# Mutating a minibinder against an Agromyces DNA ligase

The target is an ATP-dependent DNA ligase from Agromyces, or possibly one domain of it.

Target sequence: MDVFVSRSGGLAGLRLVWHVHVDEQPDRDDWYLLIRQVPWEQVPPVPPEPDRYVYRIRCEPHEATLAERQLTGPWRRLVDRVQETSEPERARPANGSDRGLKRPATPPGRDA

Starting minibinder sequence: SEVEENAYYLSDEEIREMVLKAAKSETLMKMLKKDVKDLIKYIKLMPNFVLIVMKYLKKFAHLNPKLLKIYKEMEKGYKKYLIRKKANQ

Predicted starting complex, target first:
């Protein structure tokens, strides 16, 4: 079981991803309880004027998108636990945008 | 292996405009200060992006003393990152 937390937004447009392999955790039973407490079917719509950050939380088959102010209760506990347990990775653009690629880049990137 | 940093969300020109706009707006300055805290915290994921932000903070520091303060904070964080990186070699 894998939990992904993606956080994006802010003035700089940063996107960071945290990932936990739950079955590899020594406390995996606590993780299963925490994930079960999340109300995956009761996610309110993201407001038209989102907070500084927007979070996308994915744990197959579940996925939810929340603004920072909606990150309360079991959502907050899950995200905090993921961020405590892992270090973030940078996210790559999904398509061939050269955003920030002005200098030569070899694998995994293309020259900007 | 070197992690590719240049896939970050803003181009050099977009970063330039971001810093310049923040010099002229309290709202954008507050947002920039919060973003800088994250840039310092996660500097190992984006060292070249941090250098570009620092470049424009220094370039426009004369427009707003808050930009100079932010530059000094980022410079301190970057120096600490370089020390940690050397120690991990």
């Amino acid at each position: 079981m894998d939990v992904f937390v993606s956080r994006s937004g802010g003035l700089a447009g940063l996107r960071l991803v945290w990932h936990v392999h739950v079955d590899e955790q020594p406390d995996r039973d606590d993780w299963y309880l925490l994930i079960r407490q999340v109300p995956w079917e009761q996610v309110p719509p993201v407001p038209p004027e989102p907070d500084r950050y927007v979070y996308r939380i994915r744990c197959e088959p579940h996925e939810a998108t929340l603004a920072e102010r909606q990150l309360t209760g079991p959502w907050r506990r899950l995200v905090d636990r993921v961020q405590e347990t892992s270090e973030p990775e940078r996210a790559r653009p999904a398509n061939g945008s050269d955003r920030g690629l002005k200098r030569p880049a070899t694998p995994p990137g293309r020259d900007a | 292996s070197e992690v590719e940093e240049n896939a970050y969300y803003l181009s050099d020109e977009e970063i330039r405009e971001m810093v310049l706009k923040a010099a002229k707006s309290e709202t954008l300055m507050k947002m920039l200060k919060k973003d800088v805290k994250d840039l310092i915290k996660y500097i190992k994921l984006m060292p070249n992006f941090v250098l570009i932000v620092m470049k424009y903070l220094k370039k426009f520091a004369h427009l707003n003393p808050k930009l100079l303060k932010i530059y000094k904070e980022m410079e301190k964080g970057y120096k600490k990152y370089l020390i940690r990186k050397k120690a991990n070699q």

Every structure and every effect on binding described here is predicted by computation, and none has been measured.

## The second helix and the loop before it

Trial 1 makes the mutation K21R, and the modelled interaction gets stronger. Lys21, in the binder's second helix, has no steady partner, whereas Arg21 forms a salt bridge with target Asp51. Arginine's longer reach and broad charged group probably make this pairing easier. The binder also shifts, and its Tyr9 leaves target Leu14. K21R is carried forward.

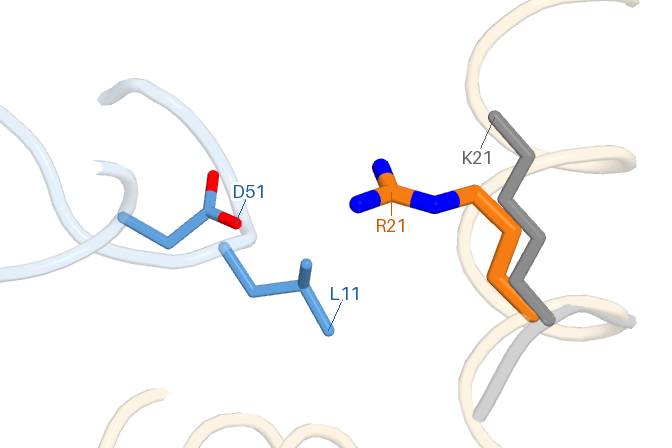
K21R near target Leu11 and Asp51, with the old side chain in gray, the new one in orange and target residues in blue. The close-ups each come from a single predicted structure, whose polar contacts are dashed; a bond that most other predictions lack is treated as absent in the text.

Trial 2, Y9L/M18Q, is predicted to be harmful. Binder Tyr9, in the loop after the first helix, only grazes target Arg90, but Met18 in the second helix rests against target Leu11 and Ala12. The variant cannot be placed reliably on the target and is dropped. A polar glutamine may suit that nonpolar patch poorly, although the two mutations cannot be judged separately.

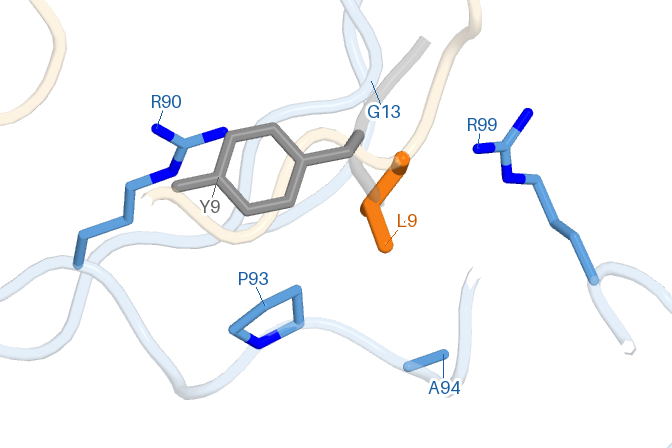
Y9L with target Gly13, Arg90, Pro93, Ala94 and Arg99.

In trial 3, Y9F/L45E is inferior by the score to the best design so far. Binder position 9 loses only a hydroxyl, while Leu45, a third-helix residue lying against target Pro88, becomes charged. No dependable binding arrangement emerges. Losing the nonpolar contact with proline is a plausible cause, but Y9F may contribute.

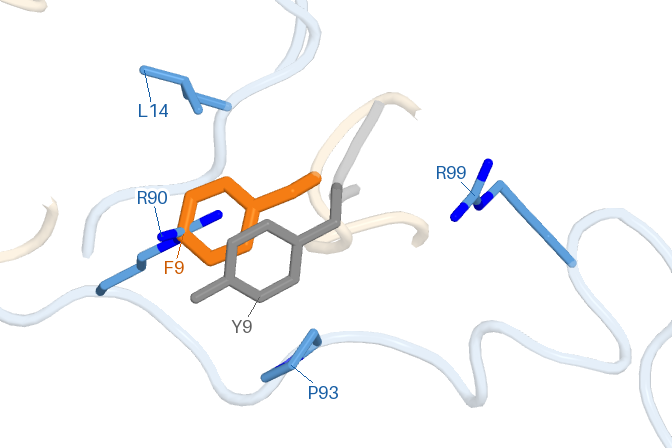
Y9F with target Leu14, Arg90, Pro93 and Arg99.

Trial 4 introduces E4D/L10M, which is predicted to be harmless but brings no gain. Neither acid at binder position 4 holds a target contact, and Met10 covers target Ala12 as Leu10 does. The binder shifts so that its Tyr8 meets target Ala91, Arg92 and Pro93, while its Arg21 parts from target Asp51 and its Met31 from target Arg52. These changes may offset one another, and the pair is not kept.

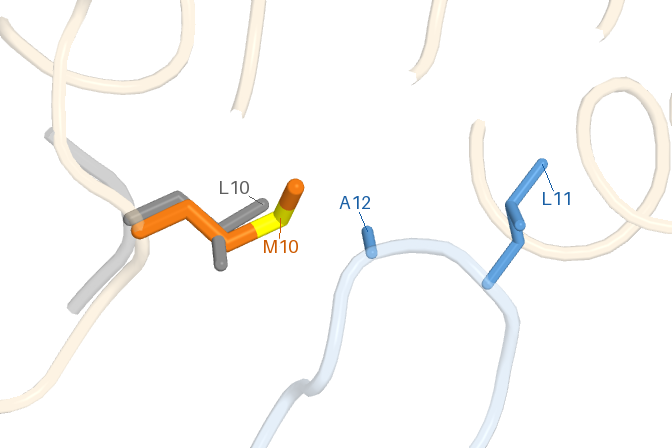
L10M beside target Leu11 and Ala12.

## The first and third helices and nearby positions

With N6L/Y42N in trial 5, the modelled interaction gets much weaker. Binder Asn6, in the first helix, only brushes target Arg15 and Ala94, but Tyr42 in the third helix lies against target Leu16, Trp18 and Pro88. The variant's position on the target is uncertain. A small polar asparagine cannot cover the same surface as an aromatic ring, making Y42N the likelier cause.

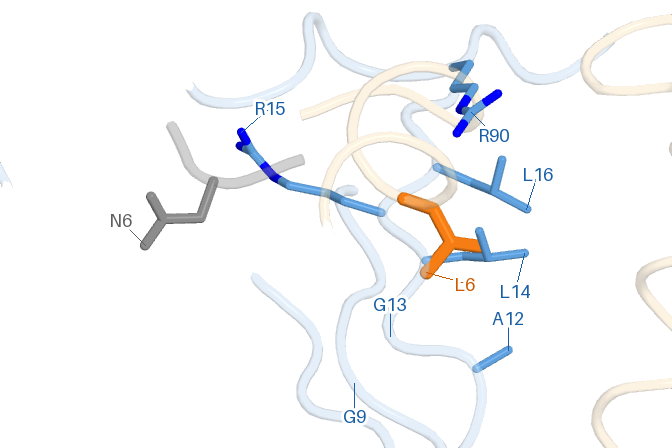
N6L with target Gly9, Ala12 through Leu16, and Arg90.

The E4L/R21K variant of trial 6 is expected to be a weaker binder. Binder Glu4 has no steady contact to lose, whereas restoring Lys21 removes the arginine that pairs with target Asp51. The complex is no longer modelled with confidence. This agrees with trial 1, though an effect of Leu4 cannot be excluded.

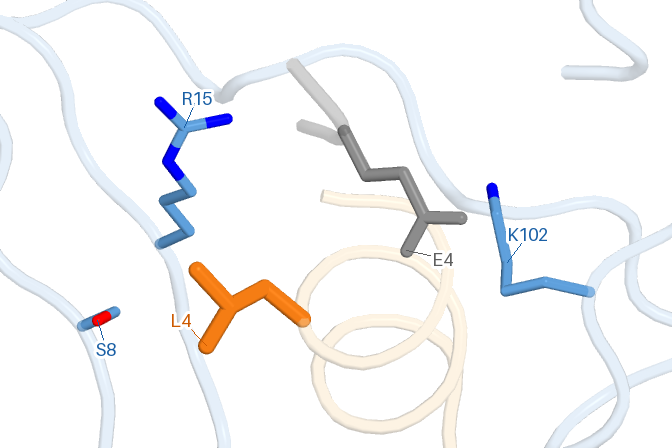
E4L with target Ser8, Arg15 and Lys102.

Trial 7, E5D/Y8H, leaves the modelled interaction about as strong as before. In the binder's first helix, Glu5 forms a salt bridge with target Arg15, while the shorter Asp5 merely skims target Arg90. His8, like Tyr8, makes only glancing contact near target Gly13. The binder moves, and its Leu32 leaves target Leu11. The bridge to Arg15 appears dispensable, but neither mutation is retained.

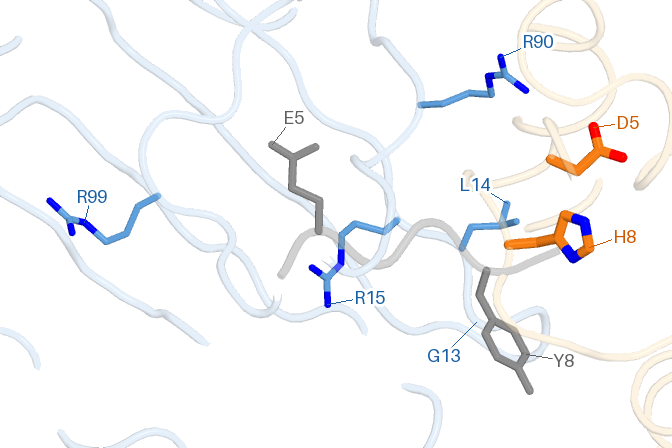
Y8H and E5D with target Gly13, Leu14, Arg15, Arg90 and Arg99.

Trial 8 tests D38H alone, and it is predicted to be harmful. Binder Asp38, in the third helix, makes a salt bridge with target Arg7 and a hydrogen bond with target Tyr53. With histidine, no reliable placement is found. Its bulkier, largely neutral ring may fit poorly between these partners, although this trial cannot distinguish size from charge.

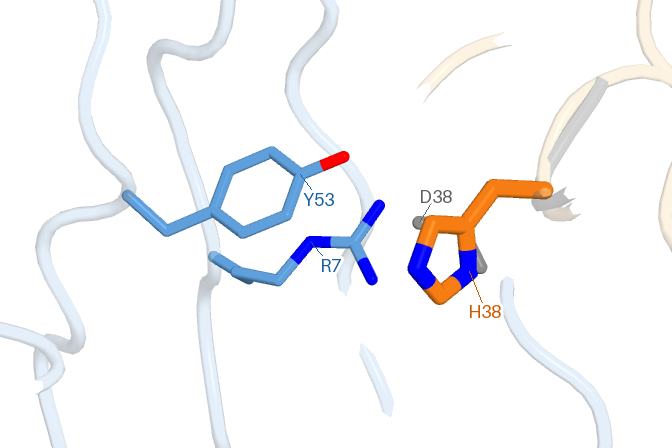
D38H beside target Arg7 and Tyr53.

S11W, in trial 9, is inferior by the score. Binder Ser11 lies in the loop before the second helix and has no lasting target contact, yet tryptophan leaves the binding arrangement unresolved. The contacts do not explain this; the large ring might disturb the binder's own loop.

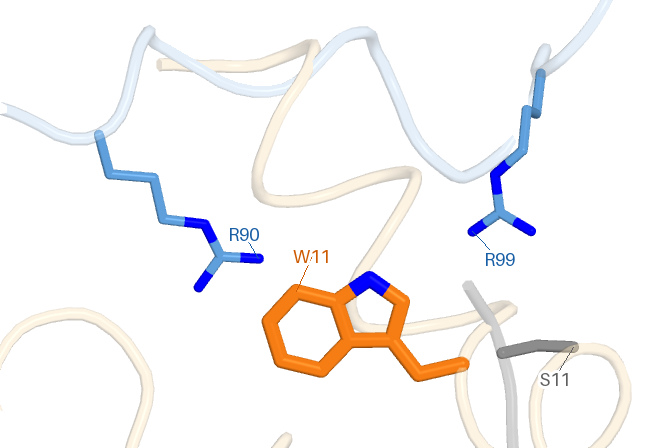
S11W with target Arg90 and Arg99.

Trial 10 makes M31E, and predicted binding is essentially unchanged. Binder Met31, in the third helix, leans on target Asp51 and Arg52. After a shift, both Glu31 and binder Asp35 form salt bridges with target Arg52, and binder Leu45 gains a backbone hydrogen bond to target Arg90. However, binder Arg21 loses target Asp51, and binder Leu32 loses target Leu11. The new contacts seem only to replace the old, and M31E is set aside.

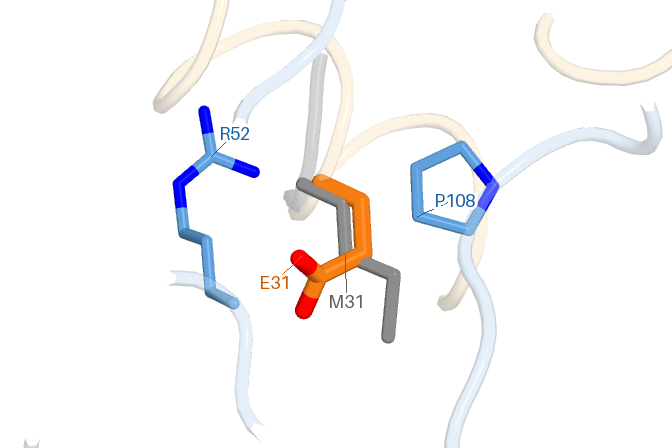
M31E with target Arg52 and Pro108.

In trial 11, L28K/Y42N weakens the modelled interaction. Binder Leu28, in the third helix, sits against target Leu11, and Tyr42 covers target Leu16, Trp18 and Pro88. Both give way to more polar side chains, and the variant has no well-defined placement. Y42N now appears in two losing pairs, which suggests that the ring matters without isolating its effect.

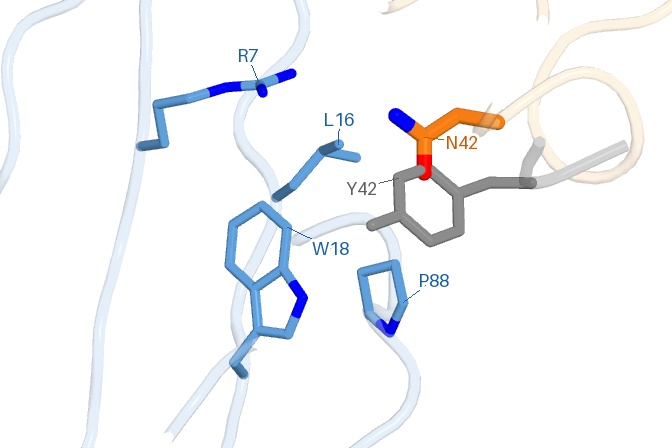
Y42N with target Arg7, Leu16, Trp18 and Pro88.

Trial 12, N6I/K44F, is expected to give a weaker binder. Binder Asn6 has only marginal contacts, while Lys44 in the third helix forms a salt bridge with target Glu87. Phenylalanine cannot make that bridge, but the variant is modelled too uncertainly to show whether this loss or the added nonpolar bulk is responsible.

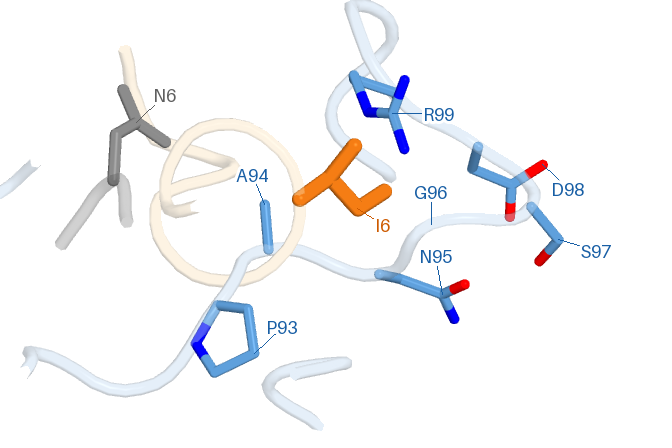
N6I with the target segment from Pro93 to Arg99.

Y9W/R21I, in trial 13, is predicted to be harmful. Tryptophan enlarges a binder loop residue that scarcely reaches target Arg90, and isoleucine removes the charge that pairs with target Asp51. No trustworthy complex results. As in trial 6, losing Arg21 is a reasonable but unproven explanation. The best design so far still carries only K21R.

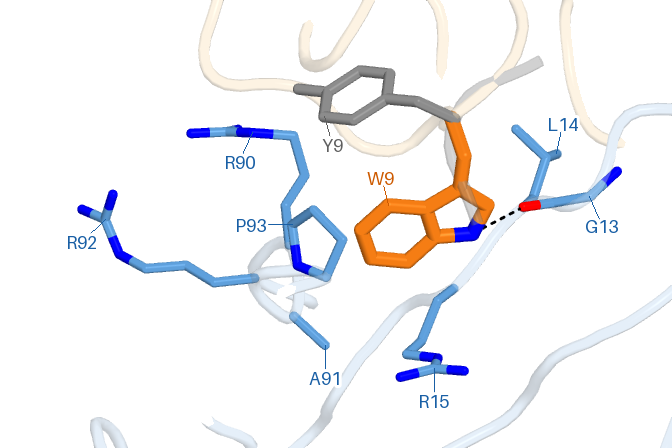
Y9W with target Gly13 through Arg15 and Arg90 through Pro93.

## The third helix and the binder's loops

Trial 14 introduces M31Q/M46F, and the variant is superior by the score. Binder Met31 touches target Asp51 and Arg52, whereas Gln31 lies against Gly10, Leu11 and Asp51. In the loop after the third helix, binder Met46 reaches only target Leu14, but Phe46 also meets Leu16 and Arg90, so the ring may cover this surface more fully.

As the binder shifts, its Tyr9 gains a hydrogen bond to the backbone of target Ala91, and its Leu28 meets target Asp51. Binder Asp38 loses its hydrogen bond to target Tyr53, and binder Lys44 its bridge to target Glu87, so neither contact seems essential. The gain cannot be assigned to one mutation, and both are carried forward.

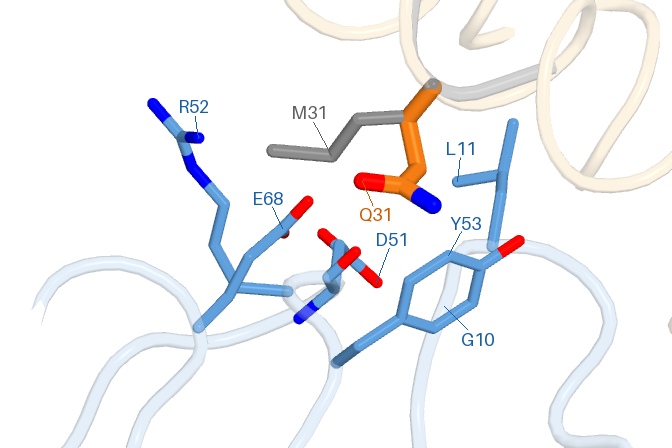
M31Q with target Gly10, Leu11, Asp51, Arg52, Tyr53 and Glu68.

Trial 15, S1K/K34Y, is expected to give a far weaker binder. Binder position 1 has no steady target contact before or after. Lys34, in the third helix, lies along target Tyr53 and forms a salt bridge with target Glu68, whereas Tyr34 only grazes Tyr53. The binder shifts, its Tyr9 loses the bond to target Ala91, and its Leu28 and Gln31 leave target Asp51. Removal of Lys34 probably accounts for most of the damage, and the pair is discarded.

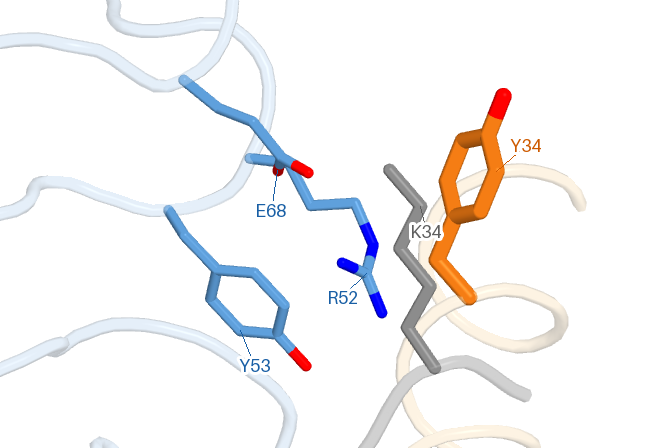
K34Y beside target Arg52, Tyr53 and Glu68.

With Y9T/D38S in trial 16, the modelled interaction gets much stronger. By now binder Tyr9 contacts target Leu14, Arg15, Arg92 and Pro93 and bonds to the Ala91 backbone, while Thr9 only brushes Leu14. Binder Ser38 replaces the salt bridge to target Arg7 with a hydrogen bond. In the shifted complex, binder Lys34 gains a backbone hydrogen bond to target Tyr53, binder Leu45 meets target Arg90, and binder Leu32 leaves target Leu11.

The mutated residues' own contacts do not explain so large a gain. Smaller side chains may let the third helix settle more favorably. Alongside trial 8, the result suggests that position 38 can do without a charge if it stays small and polar. Both mutations are kept, and their separate contributions are unknown.

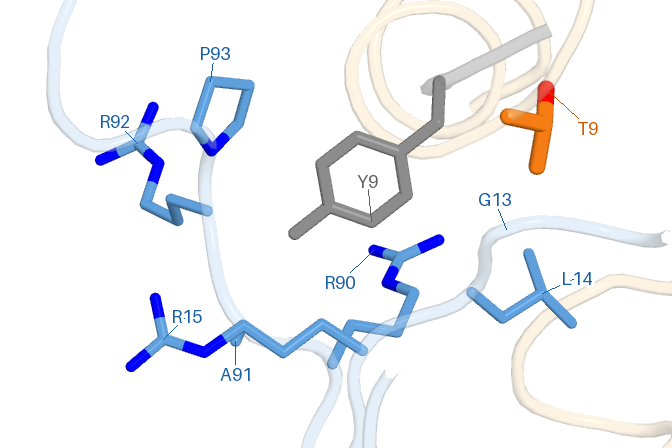
Y9T with target Gly13 through Arg15 and Arg90 through Pro93.

Trial 17 makes I43P, which is predicted to be harmful. Neither residue at binder position 43 holds a target contact, so the effect is presumably indirect. Proline lacks the backbone hydrogen-bond donor that a helix uses, and it may distort the third helix beside Tyr42. Ile43 stays.

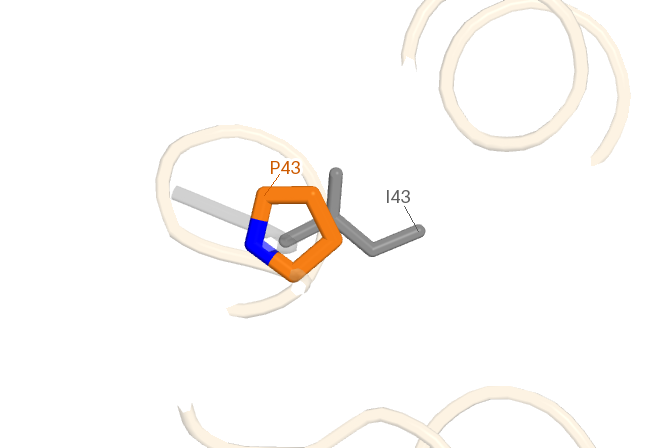
I43P, with no target residue close enough to be drawn.

## The interface as a whole

The best design overall comes from trial 16. It carries Y9T/K21R/M31Q/D38S/M46F, has a confidently modelled interface and is expected to be a much stronger binder than the starting design.

Final sequence: SEVEENAYTLSDEEIREMVLRAAKSETLMKQLKKDVKSLIKYIKLFPNFVLIVMKYLKKFAHLNPKLLKIYKEMEKGYKKYLIRKKANQ

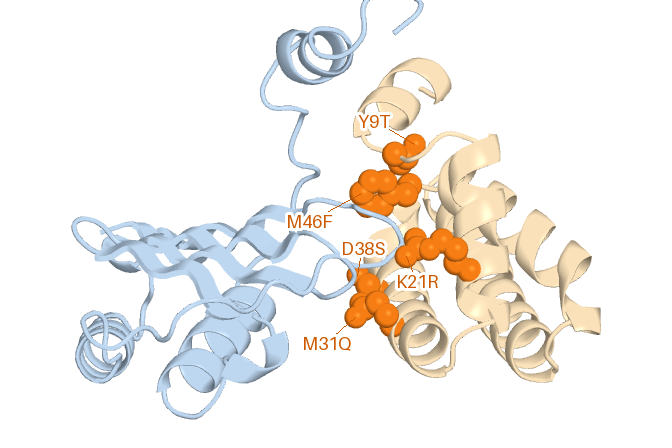
The final complex, with the target in pale blue, the binder in pale orange and side chains that differ from the start as orange spheres.

The predictions favor nonpolar cover for target Leu11, Ala12 and Leu14, supplied by binder Leu10, Met18, Leu28, Leu39, Phe46 and Phe49. They also favor an aromatic ring at binder position 42 against target Leu16, Trp18 and Pro88, with leucine at 45 alongside. Binder Asp35 bonds to the backbone of target Leu11 and Ala12, and binder Tyr8 lies along target Arg90 through Pro93, although neither is mutated in this final setting.

Among the binder's polar positions, the predictions favor arginine at 21 for target Asp51, lysine at 34 for target Glu68, and a small hydrogen-bonding residue at 38 for target Arg7. Gln31 is favored together with Phe46, and Thr9 together with Ser38. The changes to avoid, several inferred only from paired mutations, are polar replacements at binder positions 18, 28, 42 and 45, loss of Arg21 or Lys34, bulky rings at 11 or 38, and proline within the third helix.